# A minibinder against a bacterial DUF3291 domain-containing protein

The target was a DUF3291 domain-containing protein from Bacteria.

Target sequence: MPLAQLNISRMLAPDINHPIMADFVAQLDTINQLAEQSDGFIWRLTGDGNDATSLRPFDDERIIVNMSVWASVEQLQAFVFKSNHTAVMKDRRKWFEKPEQIMTVLWWIPTGHVPTVDEAKERLNQLNTNGPGPFAFTFRDVWPEPVETNFM

Starting binder sequence: DDDEWENDEFFEMFATFARHYVSMFKLSGGSPFYKKMAEEAIGAAKAFASPKHDATIAAFEKGLQ

Predicted structure:
């Protein structure tokens, strides 16, 4: 089964066009291109441009989202290990507030399914409410692919 | 302080992956796939390391020799 990943972050700036976000935005284009070129990449969420930074699926205008779908957990991990990705993680406090709850969620999806932001928000809520489990988990606590019953 | 704590959490996350892939490398009799995954996870862990993590990193690298 493919693996979906959502990350959210709350900007220090009032919007994505503020000058302090410019370096983040420049690196985001490189990271999205790297993801698309990585083995196992299936899909990523985009808004009006080539990224999801224009989307406001939360009541908080300072929250930005990133969501992608991967063929396996190992292939997503290999992408996350890359130095371009870890460099943004290391510099995160330049752009984003320290999170007060879990902000990254992973979950298994049926082959060919395209996850919605509403679906991802529910998975993130389940993770924060119940902790890692078969329906929503983290990079640190990866849950095994469910056994499919093949009803269809 | 706050950033140091969160960097330690990221280090532990990538170290968990490094430990797993080093173990899989050994169990597989030296699989190139597991070696590459371990090397990349170690590299990611190093991005968040401080001097207190040096011994852990050295142990991972020794495990791939």

All structures and effects on binding described here were computed, and none was measured in an experiment.

## Mutant 1: M37→Y

The first change put tyrosine in place of M37, which lay in the binder's second helix and rested against the target's E74 and A78. The mutant ranked worse than the starting design, which remained the parent.

Y37 kept the contact with A78 but lost E74, and farther along the helix the binder's F48 parted from the target's T86. A flexible methionine probably followed this helical surface more easily than a rigid ring could.

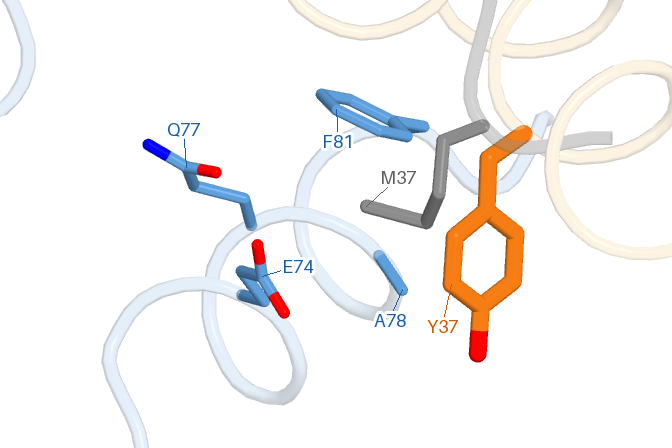
M37→Y is shown with the old side chain in gray, the new one in orange, and the target's E74, Q77, A78 and F81 in blue. Each close-up shows one of several predicted models, with close polar atoms joined by dashes; the discussion ignores those that don't recur across predictions.

## Mutant 2: F10→Q

F10, in the binder's first helix, lay against the target's M89 and R92. Replacing it with polar glutamine left predicted binding essentially unchanged, and the parent was kept.

Q10 only grazed those residues. The binder's E6 gained contact with the target's K98 but stopped packing against R92, while binder D3 lost target R93 and binder N7 lost its hydrogen bond to R92. The contacts did not explain why these losses cost so little.

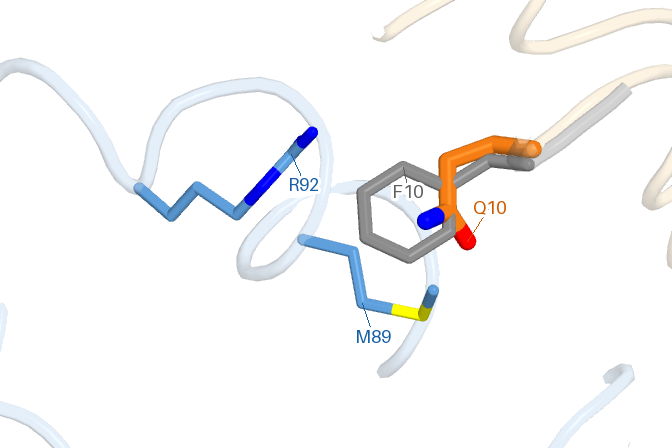
F10→Q is shown beside the target's M89 and R92.

## Mutant 3: M13→I

In the binder's first helix, M13 touched F139 in a target loop. When it became isoleucine, the modelled interface deteriorated, and the change was dropped.

I13 still touched F139 and also reached the target's R140, but the neighboring binder residue F14 lost contact with the target's T86. Isoleucine branches close to the backbone and may have fitted less comfortably than the unbranched methionine, despite the added contact.

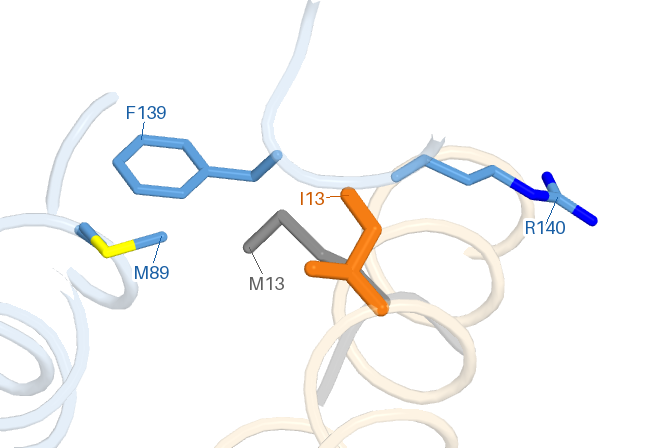
M13→I is shown with the target's M89, F139 and R140.

## Mutant 4: W5→K

Lysine replaced W5, which sat near the start of the binder's first helix and made no consistent contact with the target. The mutant outperformed the parent in silico and took its place.

K5 had no lasting partner either. Binder D3 even lost its contact with target R93, and binder E9 its salt bridge to target R140, so the contacts did not account for the gain. Removing a large hydrophobic ring that had no steady role at the interface may have helped.

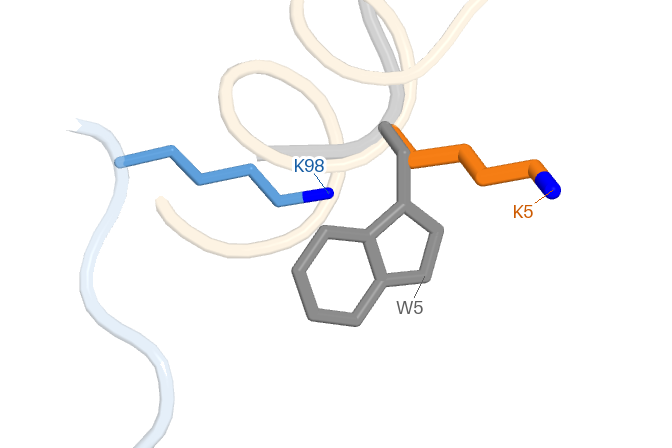
W5→K is shown near the target's K98.

## Mutant 5: A47→V

A47, in the binder's second helix, only brushed the target's T86 and K90 in the parent. With valine there, the modelled interface improved, and the change was carried forward along with W5→K.

V47 settled against both target residues and made a backbone hydrogen bond to K90. Its extra methyl groups probably filled spare room beside the threonine and the lysine's hydrocarbon stem. Even a charged residue offers nonpolar surface along much of its length.

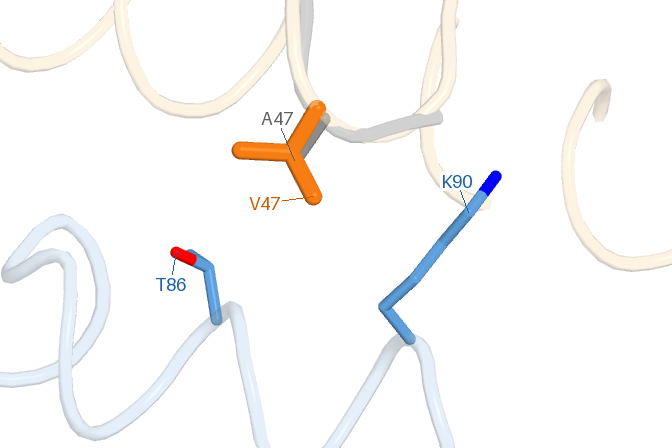
A47→V is shown with the target's T86 and K90.

## Mutant 6: F17→M

From the binder's first helix, F17 contacted the target's Q77, F81 and F139. Exchanging it for methionine was predicted to stabilize the complex greatly, and this mutant became the parent.

M17 had the same partners, so their identity alone did not explain the difference. One plausible reading is that a slender, flexible side chain fitted between the target's helix and its F139 loop better than a stiff ring did, while keeping the site hydrophobic.

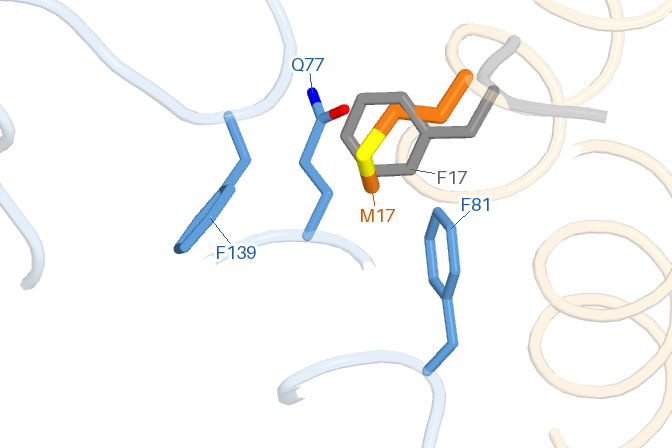
F17→M is shown among the target's Q77, F81 and F139.

## Mutant 7: K5→E

The charge at binder position 5 was reversed by changing K5, which had no regular target partner, to glutamate. The mutant ranked about level with the parent, so lysine stayed.

E5 formed a salt bridge with the target's K98, and binder D3 regained contact with target R93. Since opposite charges served about equally well, the earlier gain at this position more likely came from losing tryptophan than from adding a positive charge.

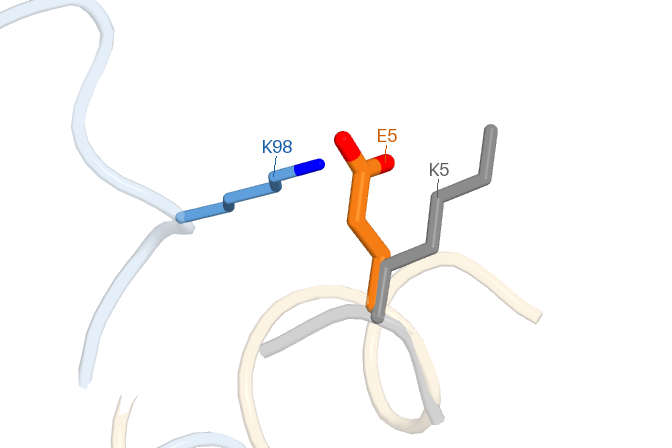
K5→E is shown beside the target's K98.

## Mutant 8: E12→R

E12, in the binder's first helix, made only glancing contact with the target's R140. Substituting arginine made little difference to predicted binding, and the parent stood.

R12 lay against R140, bringing like charges close together. Arginines can associate despite their charge, and the added contact may have offset the repulsion, or surrounding water may have softened it.

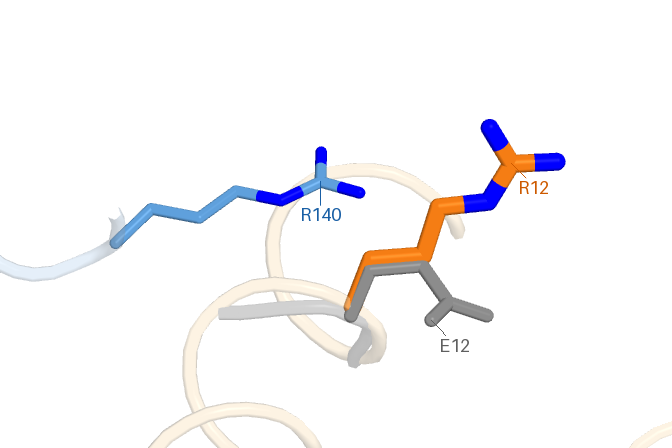
E12→R is shown next to the target's R140.

## Mutant 9: H53→Y

Tyrosine was placed at H53, a residue of the binder's third helix with no persistent target contact. The modelled interface neither improved nor deteriorated appreciably, and histidine was retained.

Y53 did not engage the target either. The position was probably too far from the binding face for this exchange to matter.

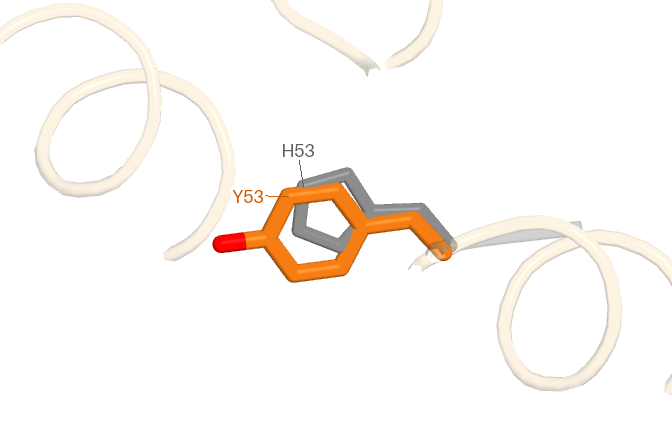
H53→Y is shown with no target residue close enough to be drawn.

## Mutant 10: A44→W

The small A44, in the binder's second helix, sat against the target's F81 and was changed to tryptophan. Predicted binding was sharply reduced, and the change was discarded.

The mutant could not be placed on the target with confidence, so no new contacts could be trusted. Alanine had probably allowed the helix to approach F81 closely, leaving no room for a bulky indole ring.

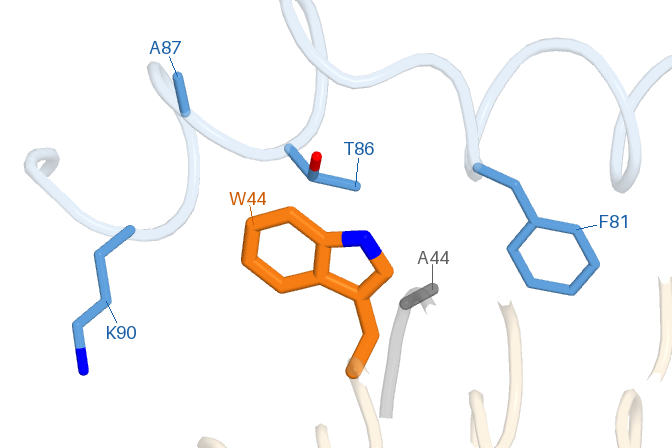
A44→W is shown with the target's F81, T86, A87 and K90.

## Mutant 11: E12→D

The binder's E12, at the fringe of the target's R140, was shortened to aspartate. This mutant performed much like the parent in silico and was not adopted.

D12 made a salt bridge with R140. Ion pairs at the edge of an interface often yield little, because both charges give up favorable interactions with water, and that may have applied here.

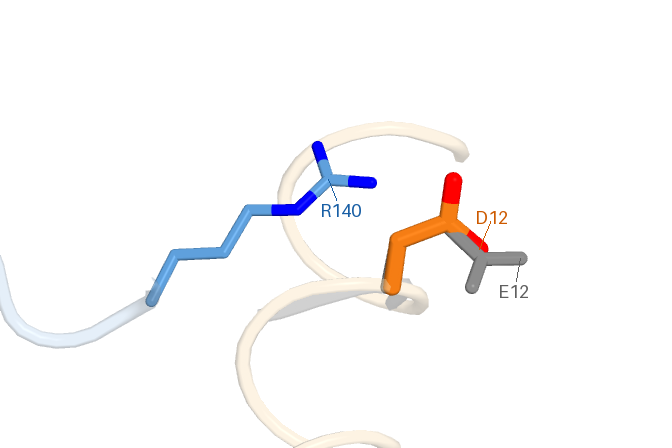
E12→D is shown with the target's R140.

## Mutant 12: N7→Q

N7, in the binder's first helix, was hydrogen-bonded to the target's R92. Lengthening it to glutamine left predicted binding about the same, and asparagine remained.

Q7 merely skimmed the target's K90 and R92, and the hydrogen bond was gone. The extra methylene probably moved the amide out of position, but the bond seemed to have contributed little.

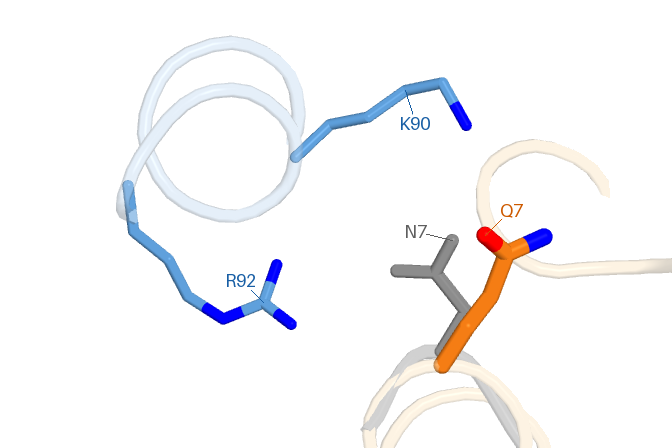
N7→Q is shown near the target's K90 and R92.

## Mutant 13: E6→Y

Tyrosine replaced E6 of the binder's first helix, which leaned on the target's R92 and formed salt bridges with R92 and R93. The change was predicted neither to stabilize nor to destabilize the complex noticeably, and it was not kept.

Y6 spread across the target's R92, R93, K98 and P99. Binder D3 gained a salt bridge to R93, and binder T16 met target R140. These new interactions may have roughly repaid the loss of the glutamate's ion pairs.

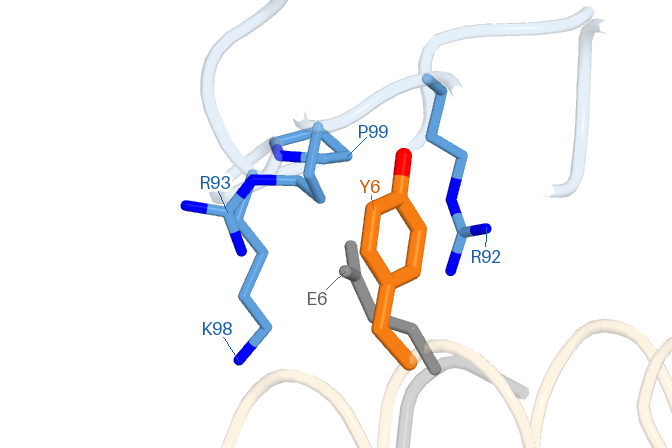
E6→Y is shown with the target's R92, R93, K98 and P99.

## Mutant 14: F10→Y

The binder's F10, resting on the target's M89 and R92, gained a hydroxyl group by becoming tyrosine. The ranking hardly moved, and the parent was retained.

Y10 kept both partners, and binder T16 picked up a contact with target R140. With phenylalanine, tyrosine and, in an earlier parent, glutamine all faring similarly, this position appeared tolerant despite lying at the interface.

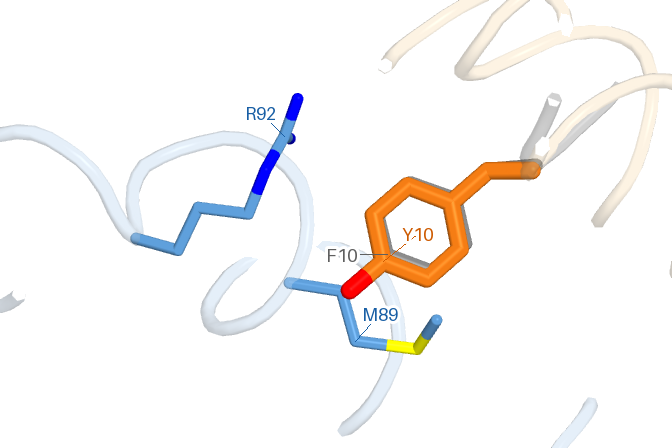
F10→Y is shown beside the target's M89 and R92.

## Mutant 15: A41→Y

A41, in the binder's second helix, touched the target's F81. The mutant with tyrosine there underperformed the parent by a wide margin in silico and was set aside.

No reliable bound arrangement emerged. A41 lay one helical turn from A44 and faced the same target ring, so the likely cause was again a large side chain crowding a tightly fitted spot.

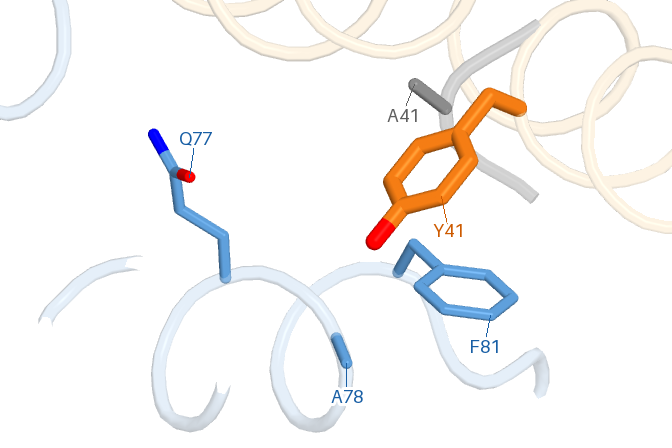
A41→Y is shown with the target's Q77, A78 and F81.

## Mutant 16: E12→K

Lysine was substituted for the binder's E12, which scarcely reached the target's R140. Predicted binding was effectively unchanged, and glutamate stayed.

K12 rested against R140, while the binder's E9 regained its salt bridge to that arginine. Acidic and basic residues had now ranked alike at position 12, suggesting that its charge mattered little.

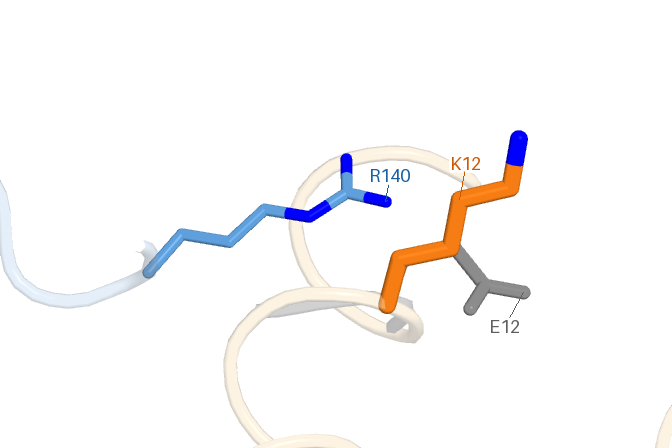
E12→K is shown beside the target's R140.

## Mutant 17: N7→D

The binder's N7, a hydrogen-bond partner of the target's R92, was changed to aspartate, which is similar in shape but negatively charged. The mutant ranked alongside the parent and did not replace it.

D7 formed salt bridges with the target's K90 and R92. Since neither weakening nor adding polar contacts here shifted the outcome, this position probably carried little of the interface.

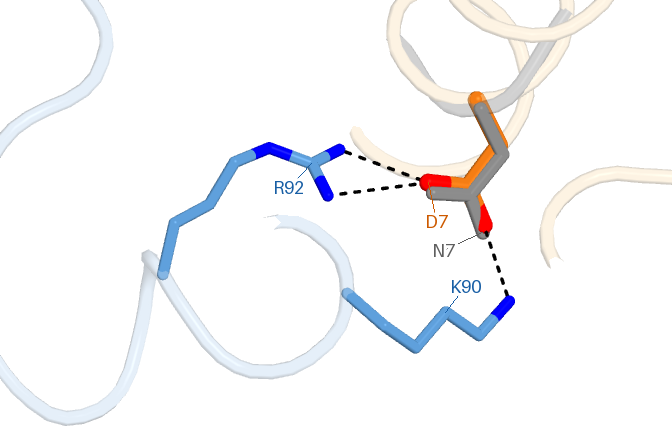
N7→D is shown with the target's K90 and R92.

## Mutant 18: F14→I

F14, in the binder's first helix, spanned a hydrophobic patch formed by the target's V80, F81 and M89. Changing it to isoleucine was predicted to destabilize the complex severely, and phenylalanine was kept.

I14 held on to F81 but lost V80 and M89. Hydrophobicity alone was apparently insufficient, as the shorter side chain lacked the ring's reach and broad face.

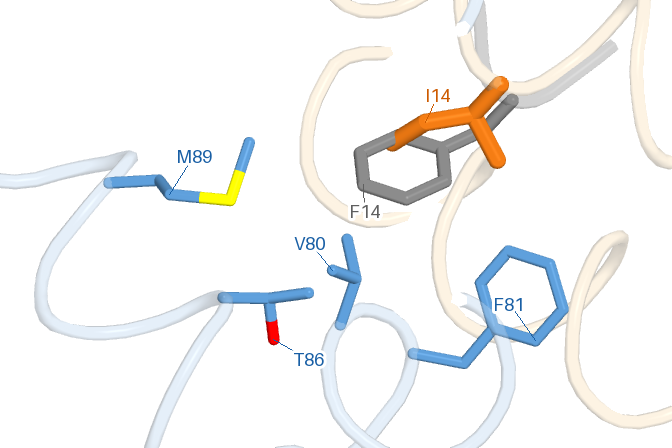
F14→I is shown among the target's V80, F81, T86 and M89.

## Mutant 19: F14→L

The same binder residue, F14, with its contacts to the target's V80, F81 and M89, was changed to leucine. The modelled interface deteriorated, though less than with isoleucine, and the parent stood.

L14 likewise touched only F81, supporting the idea that the site needed the ring's reach. The contacts did not distinguish the two replacements at this residue, but leucine's greater compatibility with helices may have limited the damage.

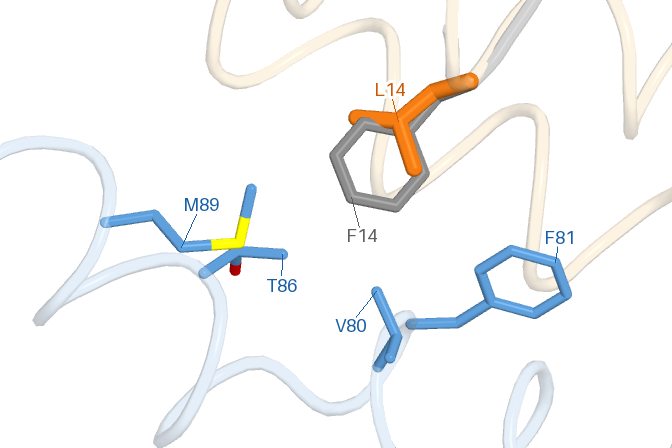
F14→L is shown with the target's V80, F81, T86 and M89.

## The final design: W5→K/F17→M/A47→V

The best design overall was mutant 6, carrying W5→K/F17→M/A47→V. It ranked far better than the starting design, and its interface was predicted with confidence.

Final binder sequence: DDDEKENDEFFEMFATMARHYVSMFKLSGGSPFYKKMAEEAIGAAKVFASPKHDATIAAFEKGLQ

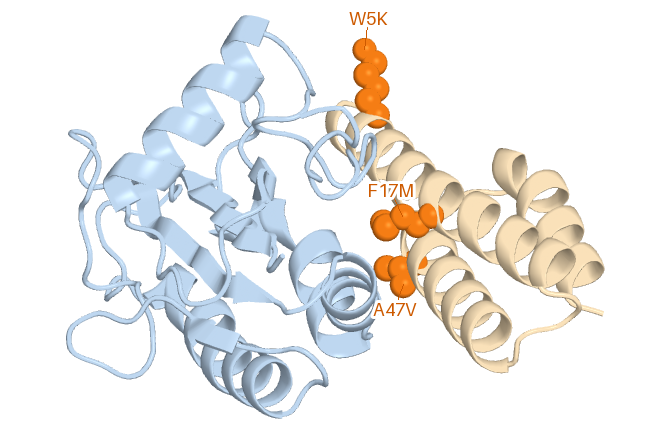
The whole final complex is shown with the target in pale blue, the binder in pale orange, and the side chains of W5→K/F17→M/A47→V as orange spheres.

## What this target wants from a binder

The predictions favored a closely fitted, largely nonpolar surface around the target's F81, supplied by the binder's first two helices. On the first helix, position 14 did best with phenylalanine, which also reached the target's V80 and M89. Flexible methionine was preferred to phenylalanine at binder position 17 and to isoleucine at 13, both beside the target's F139. On the second helix, the preferred residues were methionine at 37, small alanines at 41 and 44, and valine at 47 against the target's T86 and K90. The binder's Y21, E40 and F48 also lined the interface but were never varied.

The predictions argued against large aromatic residues at binder positions 41 and 44, shorter aliphatic ones at 14, and tyrosine at 37. At position 5, lysine was preferred to tryptophan, and glutamate did about as well as lysine. Binder positions 6, 7, 10 and 12 accepted every replacement tried, and new salt bridges to the target's K90, R92, K98 or R140 brought no clear predicted gain. Overall, the modelled interface responded much more to side-chain size and shape near F81 than to charge pairing around its rim.